Side-chain replacements in a minibinder against cytochrome b-c1 complex subunit 7

The target was cytochrome b-c1 complex subunit 7 from green plants.

Target sequence: MSSLTKIFMPVLEWMGRQHQAAVTSQLKKYGLRYDDLLDPLYSGEVQEALDRTPQAEVDMRNQRIKRAIDLSCKKQYLSPEMQSQQTPLAFYLSPYLDQVKIENQERAALGTEKPYDRSIP

Starting binder sequence: GHDEQDKADKRIFRNFQIFKGRLPELLIIEGDFDAGERLFDYFIDYAERENSYRAKRYIIFIDIEYGSLVEALQ

Predicted complex (target, then binder):
């Protein structure tokens, strides 16, 4: 660990928390979840994760995106009551995405025993 | 399929990636909020002119990304 990493990690973690809180607030306005923002067209790992996700969850994702587009086109947001009912941090794709990343990391380790750096998760 | 829509989707994606990379540099490193706002306005105008299904999604994503960064820095 470099001394720069020691200094930057707390700042980056604080900024990450502030950014996540801000993203949460913005997501509620459109009735979206964080994982809805992951674009499978430009990430094969996201596409693979979506392929593993139950179809019912994928269908609900698509409906949330369609609603958000309708709101955006009308220059509206969800009502405050509806915003309070949203679950923007329901990370429904993360379990599948994490597994896909693990599998790809193993595949990429050609003859290399993946040296695990446990000091930075 | 491929055609002019596929090319437009590729351009909007590329512009979105440029926006995501450049916006934090302007707002966090340079502290130039006027330039950040101009970059945001440029992308929104570009995406509105494209008016495709994917461009409409990116308008939402950019609005969220820009608003979240500005809010987090204040």
């Amino acid at each position: 660990m470099s001394s720069l990493t020691k200094i930057f990690m707390p700042v980056l973690e604080w900024m990450g928390r502030q950014h996540q809180a801000a993203v949460t607030s913005q997501l509620k306005k459109y009735g979206l979840r964080y994982d809805d923002l992951l674009d499978p067209l430009y990430s094969g790992e996201v596409q693979e994760a979506l392929d593993r996700t139950p179809q019912a969850e994928v269908d609900m994702r698509n409906q949330r995106i369609k609603r958000a587009i309708d709101l955006s086109c009308k220059k509206q947001y969800l009502s405050p009551e509806m915003q309070s009912q949203q679950t923007p941090l329901a990370f429904y794709l993360s379990p599948y995405l994490d597994q896909v990343k693990i599998e790809n990391q193993e595949r990429a380790a050609l003859g290399t025993e993946k040296p695990y750096d446990r000091s930075i998760p | 399929g491929h055609d002019e829509q596929d090319k437009a989707d590729k351009r909007i994606f590329r512009n979105f990636q440029i926006f995501k990379g450049r916006l934090p540099e302007l707002l966090i490193i340079e502290g130039d909020f006027d330039a950040g706002e101009r970059l945001f306005d440029y992308f929104i105008d570009y995406a509105e002119r494209e008016n495709s299904y994917r461009a409409k999604r990116y308008i939402i994503f950019i609005d969220i990304e820009y608003g979240s960064l500005v809010e987090a820095l204040q």

All structures and binding effects described here were computed, not measured.

The first mutant carried R54Y in binder helix 3, where the arginine formed a salt bridge with target D39 and lay against L41. The predicted verdict was an equivalent binder, so the starting design remained the baseline. The tyrosine hydrogen-bonded to D39 and packed against both residues, which probably made up for the lost charge pair.

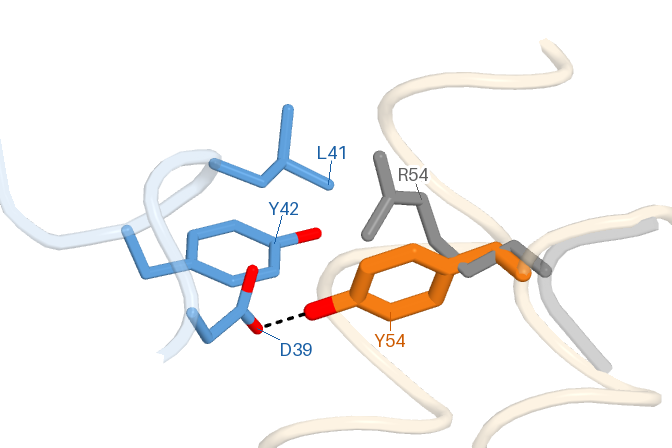
R54Y beside target D39, L41 and Y42, with the old side chain in gray, the new in orange and target residues in blue. Throughout, dashed lines are the polar contacts of just the one model drawn; the description keeps to bonds found in a majority of the models.

Y53I and A72Y altered opposite ends of helix 3, where Y53 touched target I69 and A72 touched target Q18 and H19. Under this pair, predicted affinity held steady, and neither was kept. I53 only grazed I69, while Y72 added target M15. A loss and a gain may have cancelled, or neither may have mattered much.

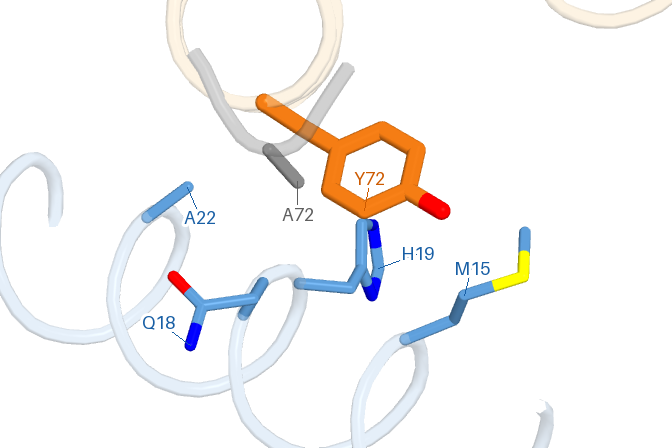
A72Y with target M15, Q18, H19 and A22.

S68F replaced a helix 3 serine that sat against target A22 and V23 and hydrogen-bonded to the V23 backbone. With S68F, modelled binding weakened sharply. The binder could not be placed reliably, which suggested that the ring lacked room against the target helix.

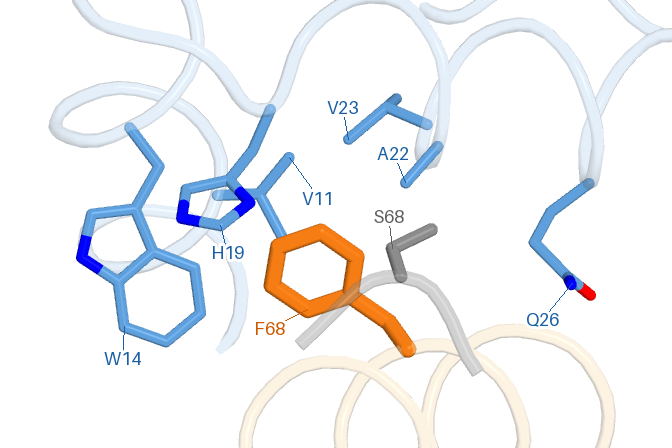
S68F with target V11, W14, H19, A22, V23 and Q26.

The next mutant changed the same serine, S68Y, together with D63G, which removed a helix 3 aspartate hydrogen-bonded to target Y30. Per the model, the pair probably impaired recognition severely. G63 made no lasting contact, Y68 hydrogen-bonded to target H19, and the binder shifted, losing packing at its own L69, E71 and A72. Crowding at 68 was a plausible cause, though the glycine could have contributed.

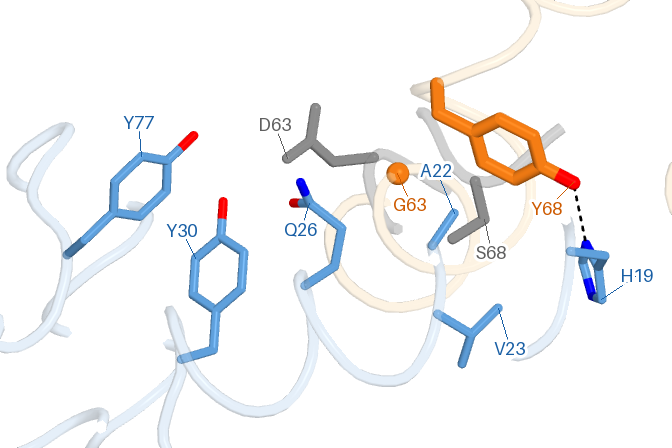
S68Y and D63G with target H19, A22, V23, Q26, Y30 and Y77.

F13I and K56M changed a helix 1 ring resting on target Y42 and a helix 3 lysine lying across target I69 and C73. Judged against the baseline, they diminished predicted binding. I13 scarcely reached Y42, and M56 held only I69. Contacts appeared elsewhere with target C73 and K75, but binder I60 left target Y30 and A68. Neither replacement could be blamed alone.

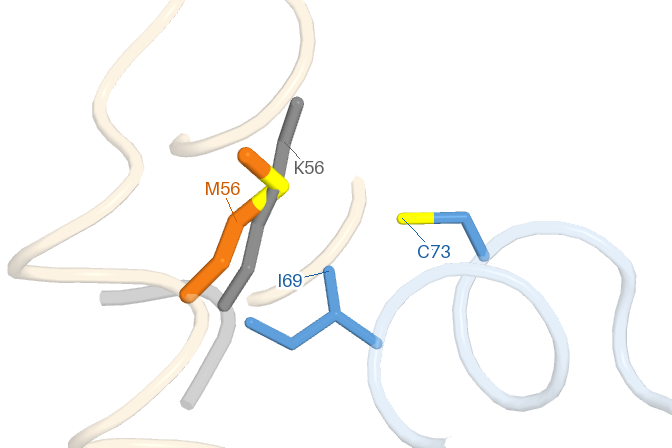
K56M with target I69 and C73.

R57L replaced a helix 3 arginine that lay on target I65 and I69, close to the positive charge of target R61. The computed verdict was a greatly improved binder, and it became the baseline. The leucine retained the I69 contact. The gain probably came from removing charge repulsion while offering a compact nonpolar group to a hydrophobic surface.

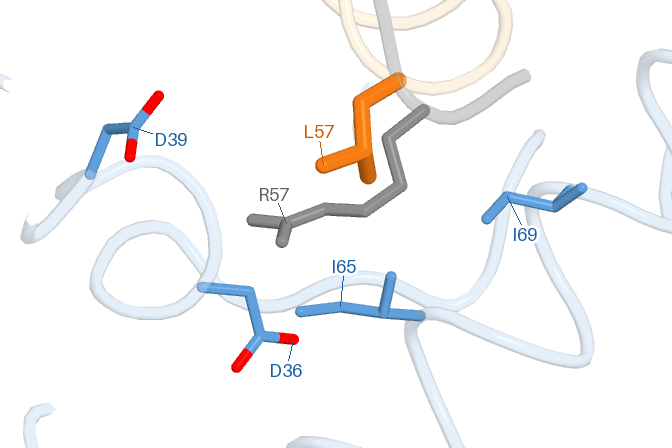
R57L with target D36, D39, I65 and I69.

L57Y then exchanged that leucine on target I69 for an aromatic residue. Under L57Y, predicted affinity fell steeply, so leucine stayed. The tyrosine traded I69 for target I65 and a hydrogen bond to the target D36 backbone, while binder D63 lost a hydrogen bond to target Y77. Being uncharged was apparently not enough here, and shape mattered too.

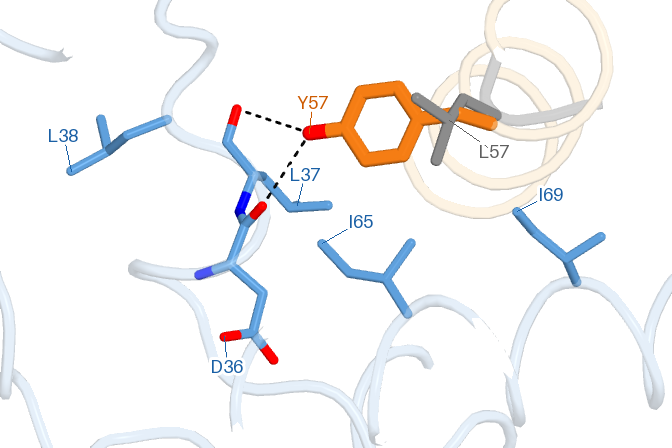
L57Y with target D36, L37, L38, I65 and I69.

I60W and I64S changed the middle of helix 3, where I60 touched target Y30, A68, I69 and S72, and I64 touched target Q26 and Y30. With both replacements, modelled binding weakened greatly. No dependable arrangement of the complex emerged. Tryptophan may have overfilled its site, or serine may have given up needed packing.

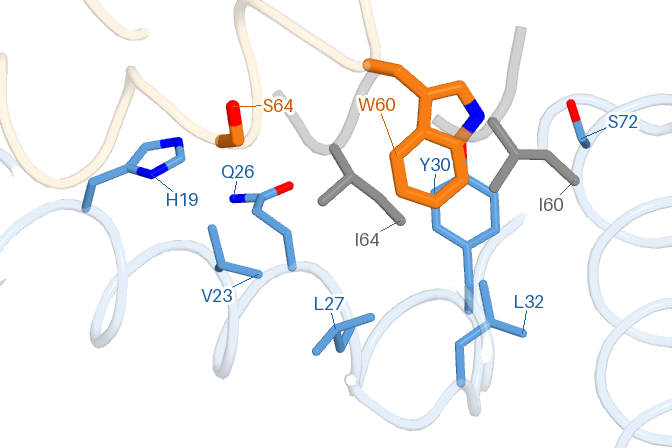
I60W and I64S laid onto the earlier design's pose, with target H19, V23, Q26, L27, Y30, L32 and S72.

F13V shortened the helix 1 side chain resting on target Y42. Per the model, it probably enhanced recognition, and it joined R57L in the baseline. The valine touched both target L41 and Y42, while binder K10 reached L41 and binder Y58 reached target D39. Binder L57 and D63 gave up some contacts, but the smaller residue may have let the binder settle better against this target loop.

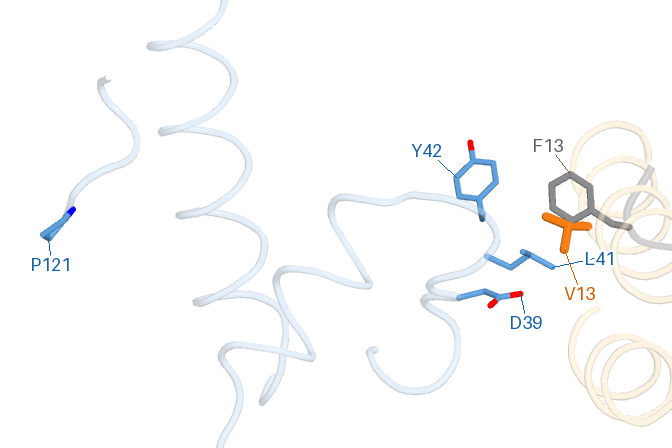
F13V with target D39, L41, Y42 and P121.

D9E lengthened a helix 1 aspartate that by then only brushed target L41. Relative to the baseline, it reduced predicted binding and was dropped. The glutamate was just as marginal against L41, so the contacts did not explain the loss.

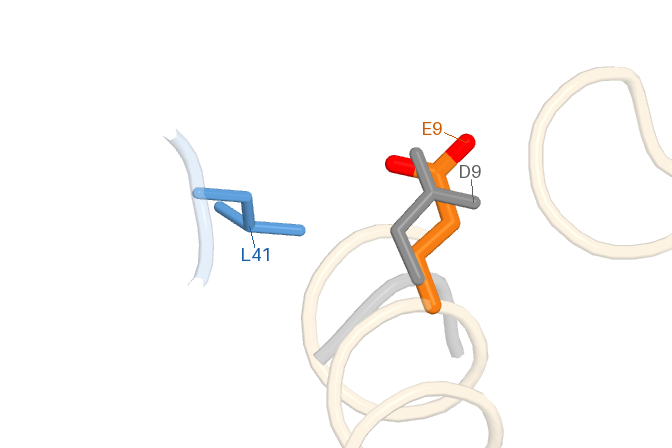
D9E with target L41.

V13L and F61Y enlarged the valine on target L41 and Y42 and added a hydroxyl to the helix 3 ring on target L37. The predicted verdict was an impaired binder. Both residues kept their partners, but binder K10 and Y58 lost their packing on the loop, even as binder I28 and L57 regained contacts. Leucine may have undone the closer seating, although the hydroxyl's effect could not be separated.

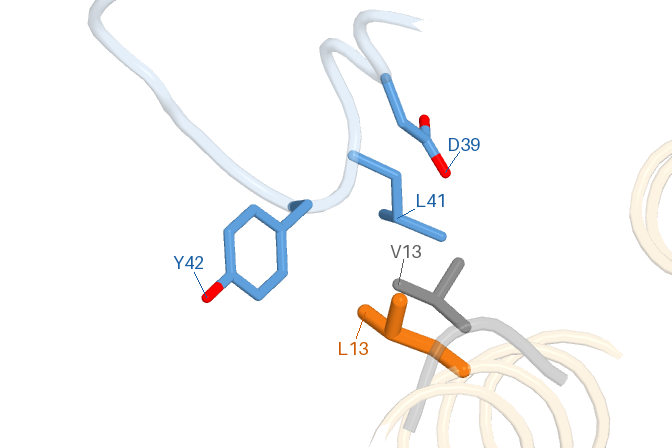
V13L with target D39, L41 and Y42.

K56F replaced the lysine lying across target I69 and C73. Under K56F, computed affinity dropped sharply. The ring lost C73 and hardly met I69, so a flexible chain probably followed this surface better than a rigid ring did. The charge may also have mattered.

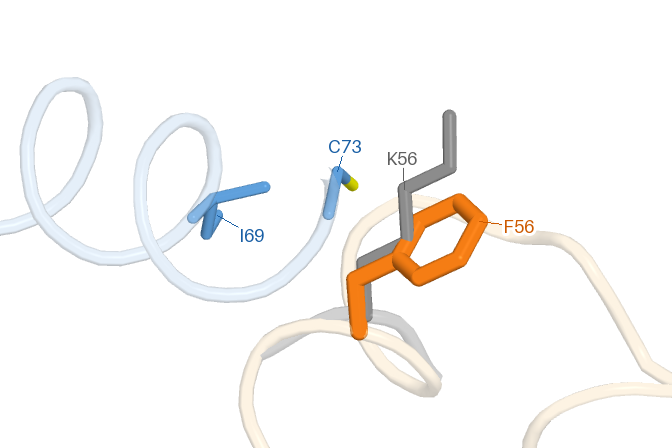
K56F with target I69 and C73.

Y42S changed the binder's own Y42, in helix 2, which had no persistent contact with the target. With Y42S, predicted binding held steady, and the baseline stood. The serine made no stable contact either, consistent with a position outside the interface.

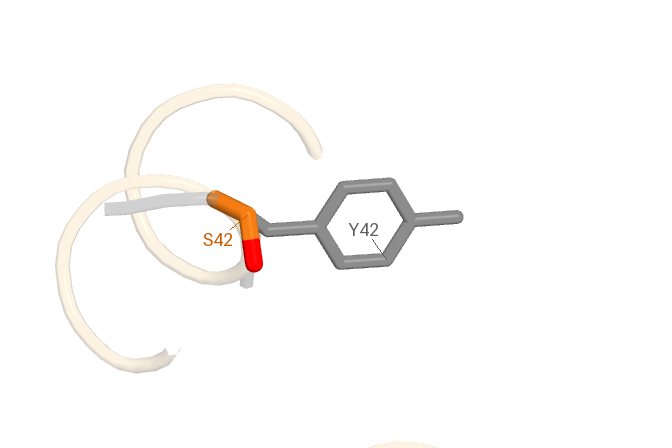
Binder Y42S, with no target residue near enough to draw.

D6L and I60V combined a helix 1 position lacking any regular target partner with the isoleucine on target Y30, A68, I69 and S72. According to the model, the pair probably enhanced recognition, and both were carried forward. L6 brushed target L41, while V60 kept only Y30 and A68. Binder L69 gained target H19, and binder K56 lost target C73. An easier fit at 60 or a less polar surface at 6 might have helped, but neither was tested alone.

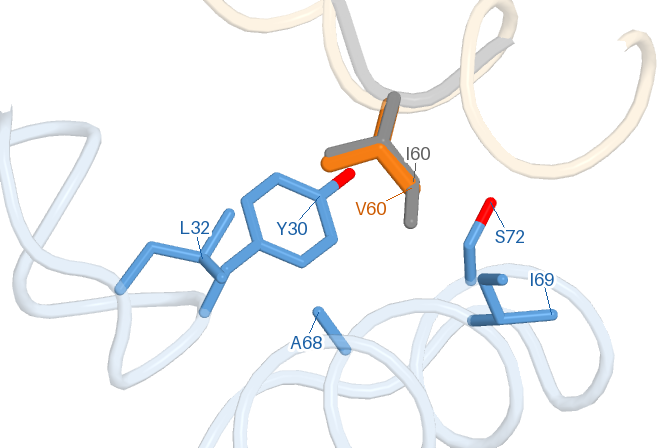
I60V with target Y30, L32, A68, I69 and S72.

D63E and G67N, both in helix 3, changed the aspartate hydrogen-bonded to target Y30 and a glycine just in reach of target Q26. Judged against the baseline, they left predicted binding about the same and were not kept. E63 hydrogen-bonded to target Y30 and S72, N67 to Q26, and binder S68 to the target backbone. Such bonds may only have repaid the cost of displacing water.

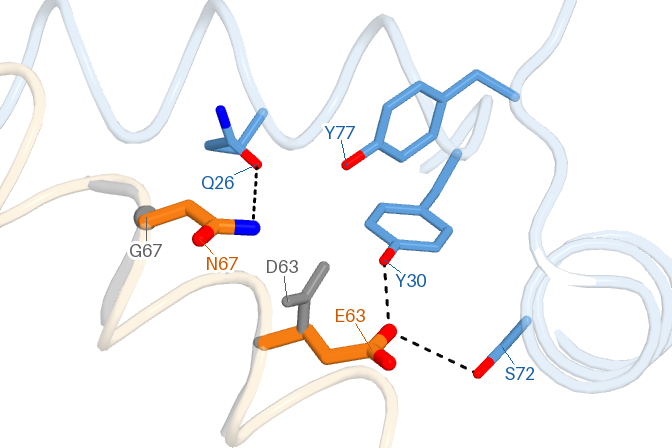
D63E and G67N with target Q26, Y30, S72 and Y77.

A72M extended the alanine touching target Q18 near the end of helix 3. The modelled verdict was an equivalent binder, so alanine stayed. Methionine added target M15 and H19, covering the same patch as the earlier tyrosine, which suggested that extra packing at this edge was worth little.

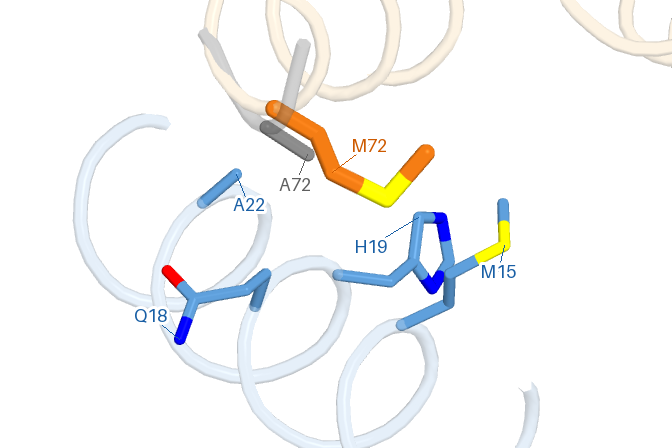
A72M with target M15, Q18, H19 and A22.

S68F was then made in the current baseline, where the serine still sat against target A22 and V23. Under this replacement, predicted affinity fell steeply. Once again the binder had no reliable placement, as would be expected if the site remained too tight for a ring.

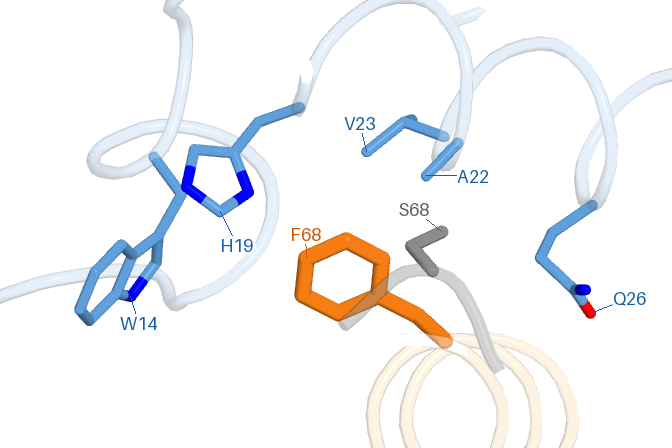
S68F with target W14, H19, A22, V23 and Q26.

The best design overall carried D6L, F13V, R57L and I60V. Its interface was modelled with confidence, and it was predicted to bind far better than the start.

Final binder sequence: GHDEQLKADKRIVRNFQIFKGRLPELLIIEGDFDAGERLFDYFIDYAERENSYRAKLYIVFIDIEYGSLVEALQ

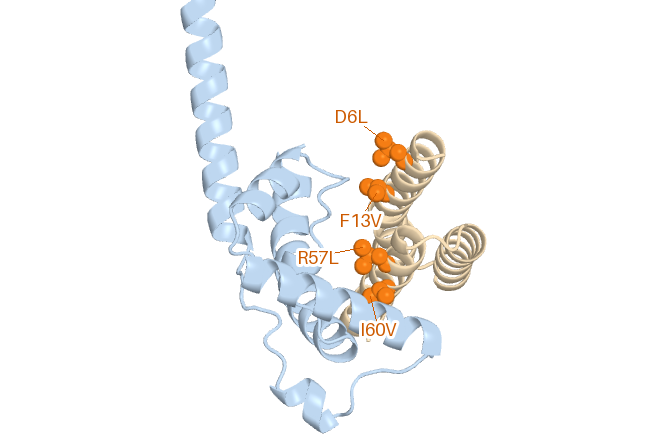
The final complex, with the target in pale blue, the binder in pale orange and the side chains that differ from the start as orange spheres.

The predictions favored a binder whose helix 3 carried most of the interface through closely fitted nonpolar side chains: L57 on target I69, V60 on target Y30 and A68, F61 on target L37, and I64 on target Q26 and Y30. The clearest preference was at 57, where leucine far outperformed both tyrosine and an arginine facing the like charge of target R61. Valine at 60 was favored only as tested, alongside leucine at 6. Around this core, the predictions favored lysine at 56 and a small residue, serine, at 68, with an acidic residue at 63 hydrogen-bonding to target Y30. At the target loop bearing D39, L41 and Y42, they preferred a compact valine at binder position 13 and accepted either arginine or tyrosine at 54.

The main thing to avoid, by these predictions, was aromatic bulk at binder positions 56, 57 and 68, along with tryptophan at 60 paired with serine at 64. Glutamate at 9 was also disfavored, while larger side chains at 72 and added hydrogen bonds from 63 and 67 brought no predicted benefit.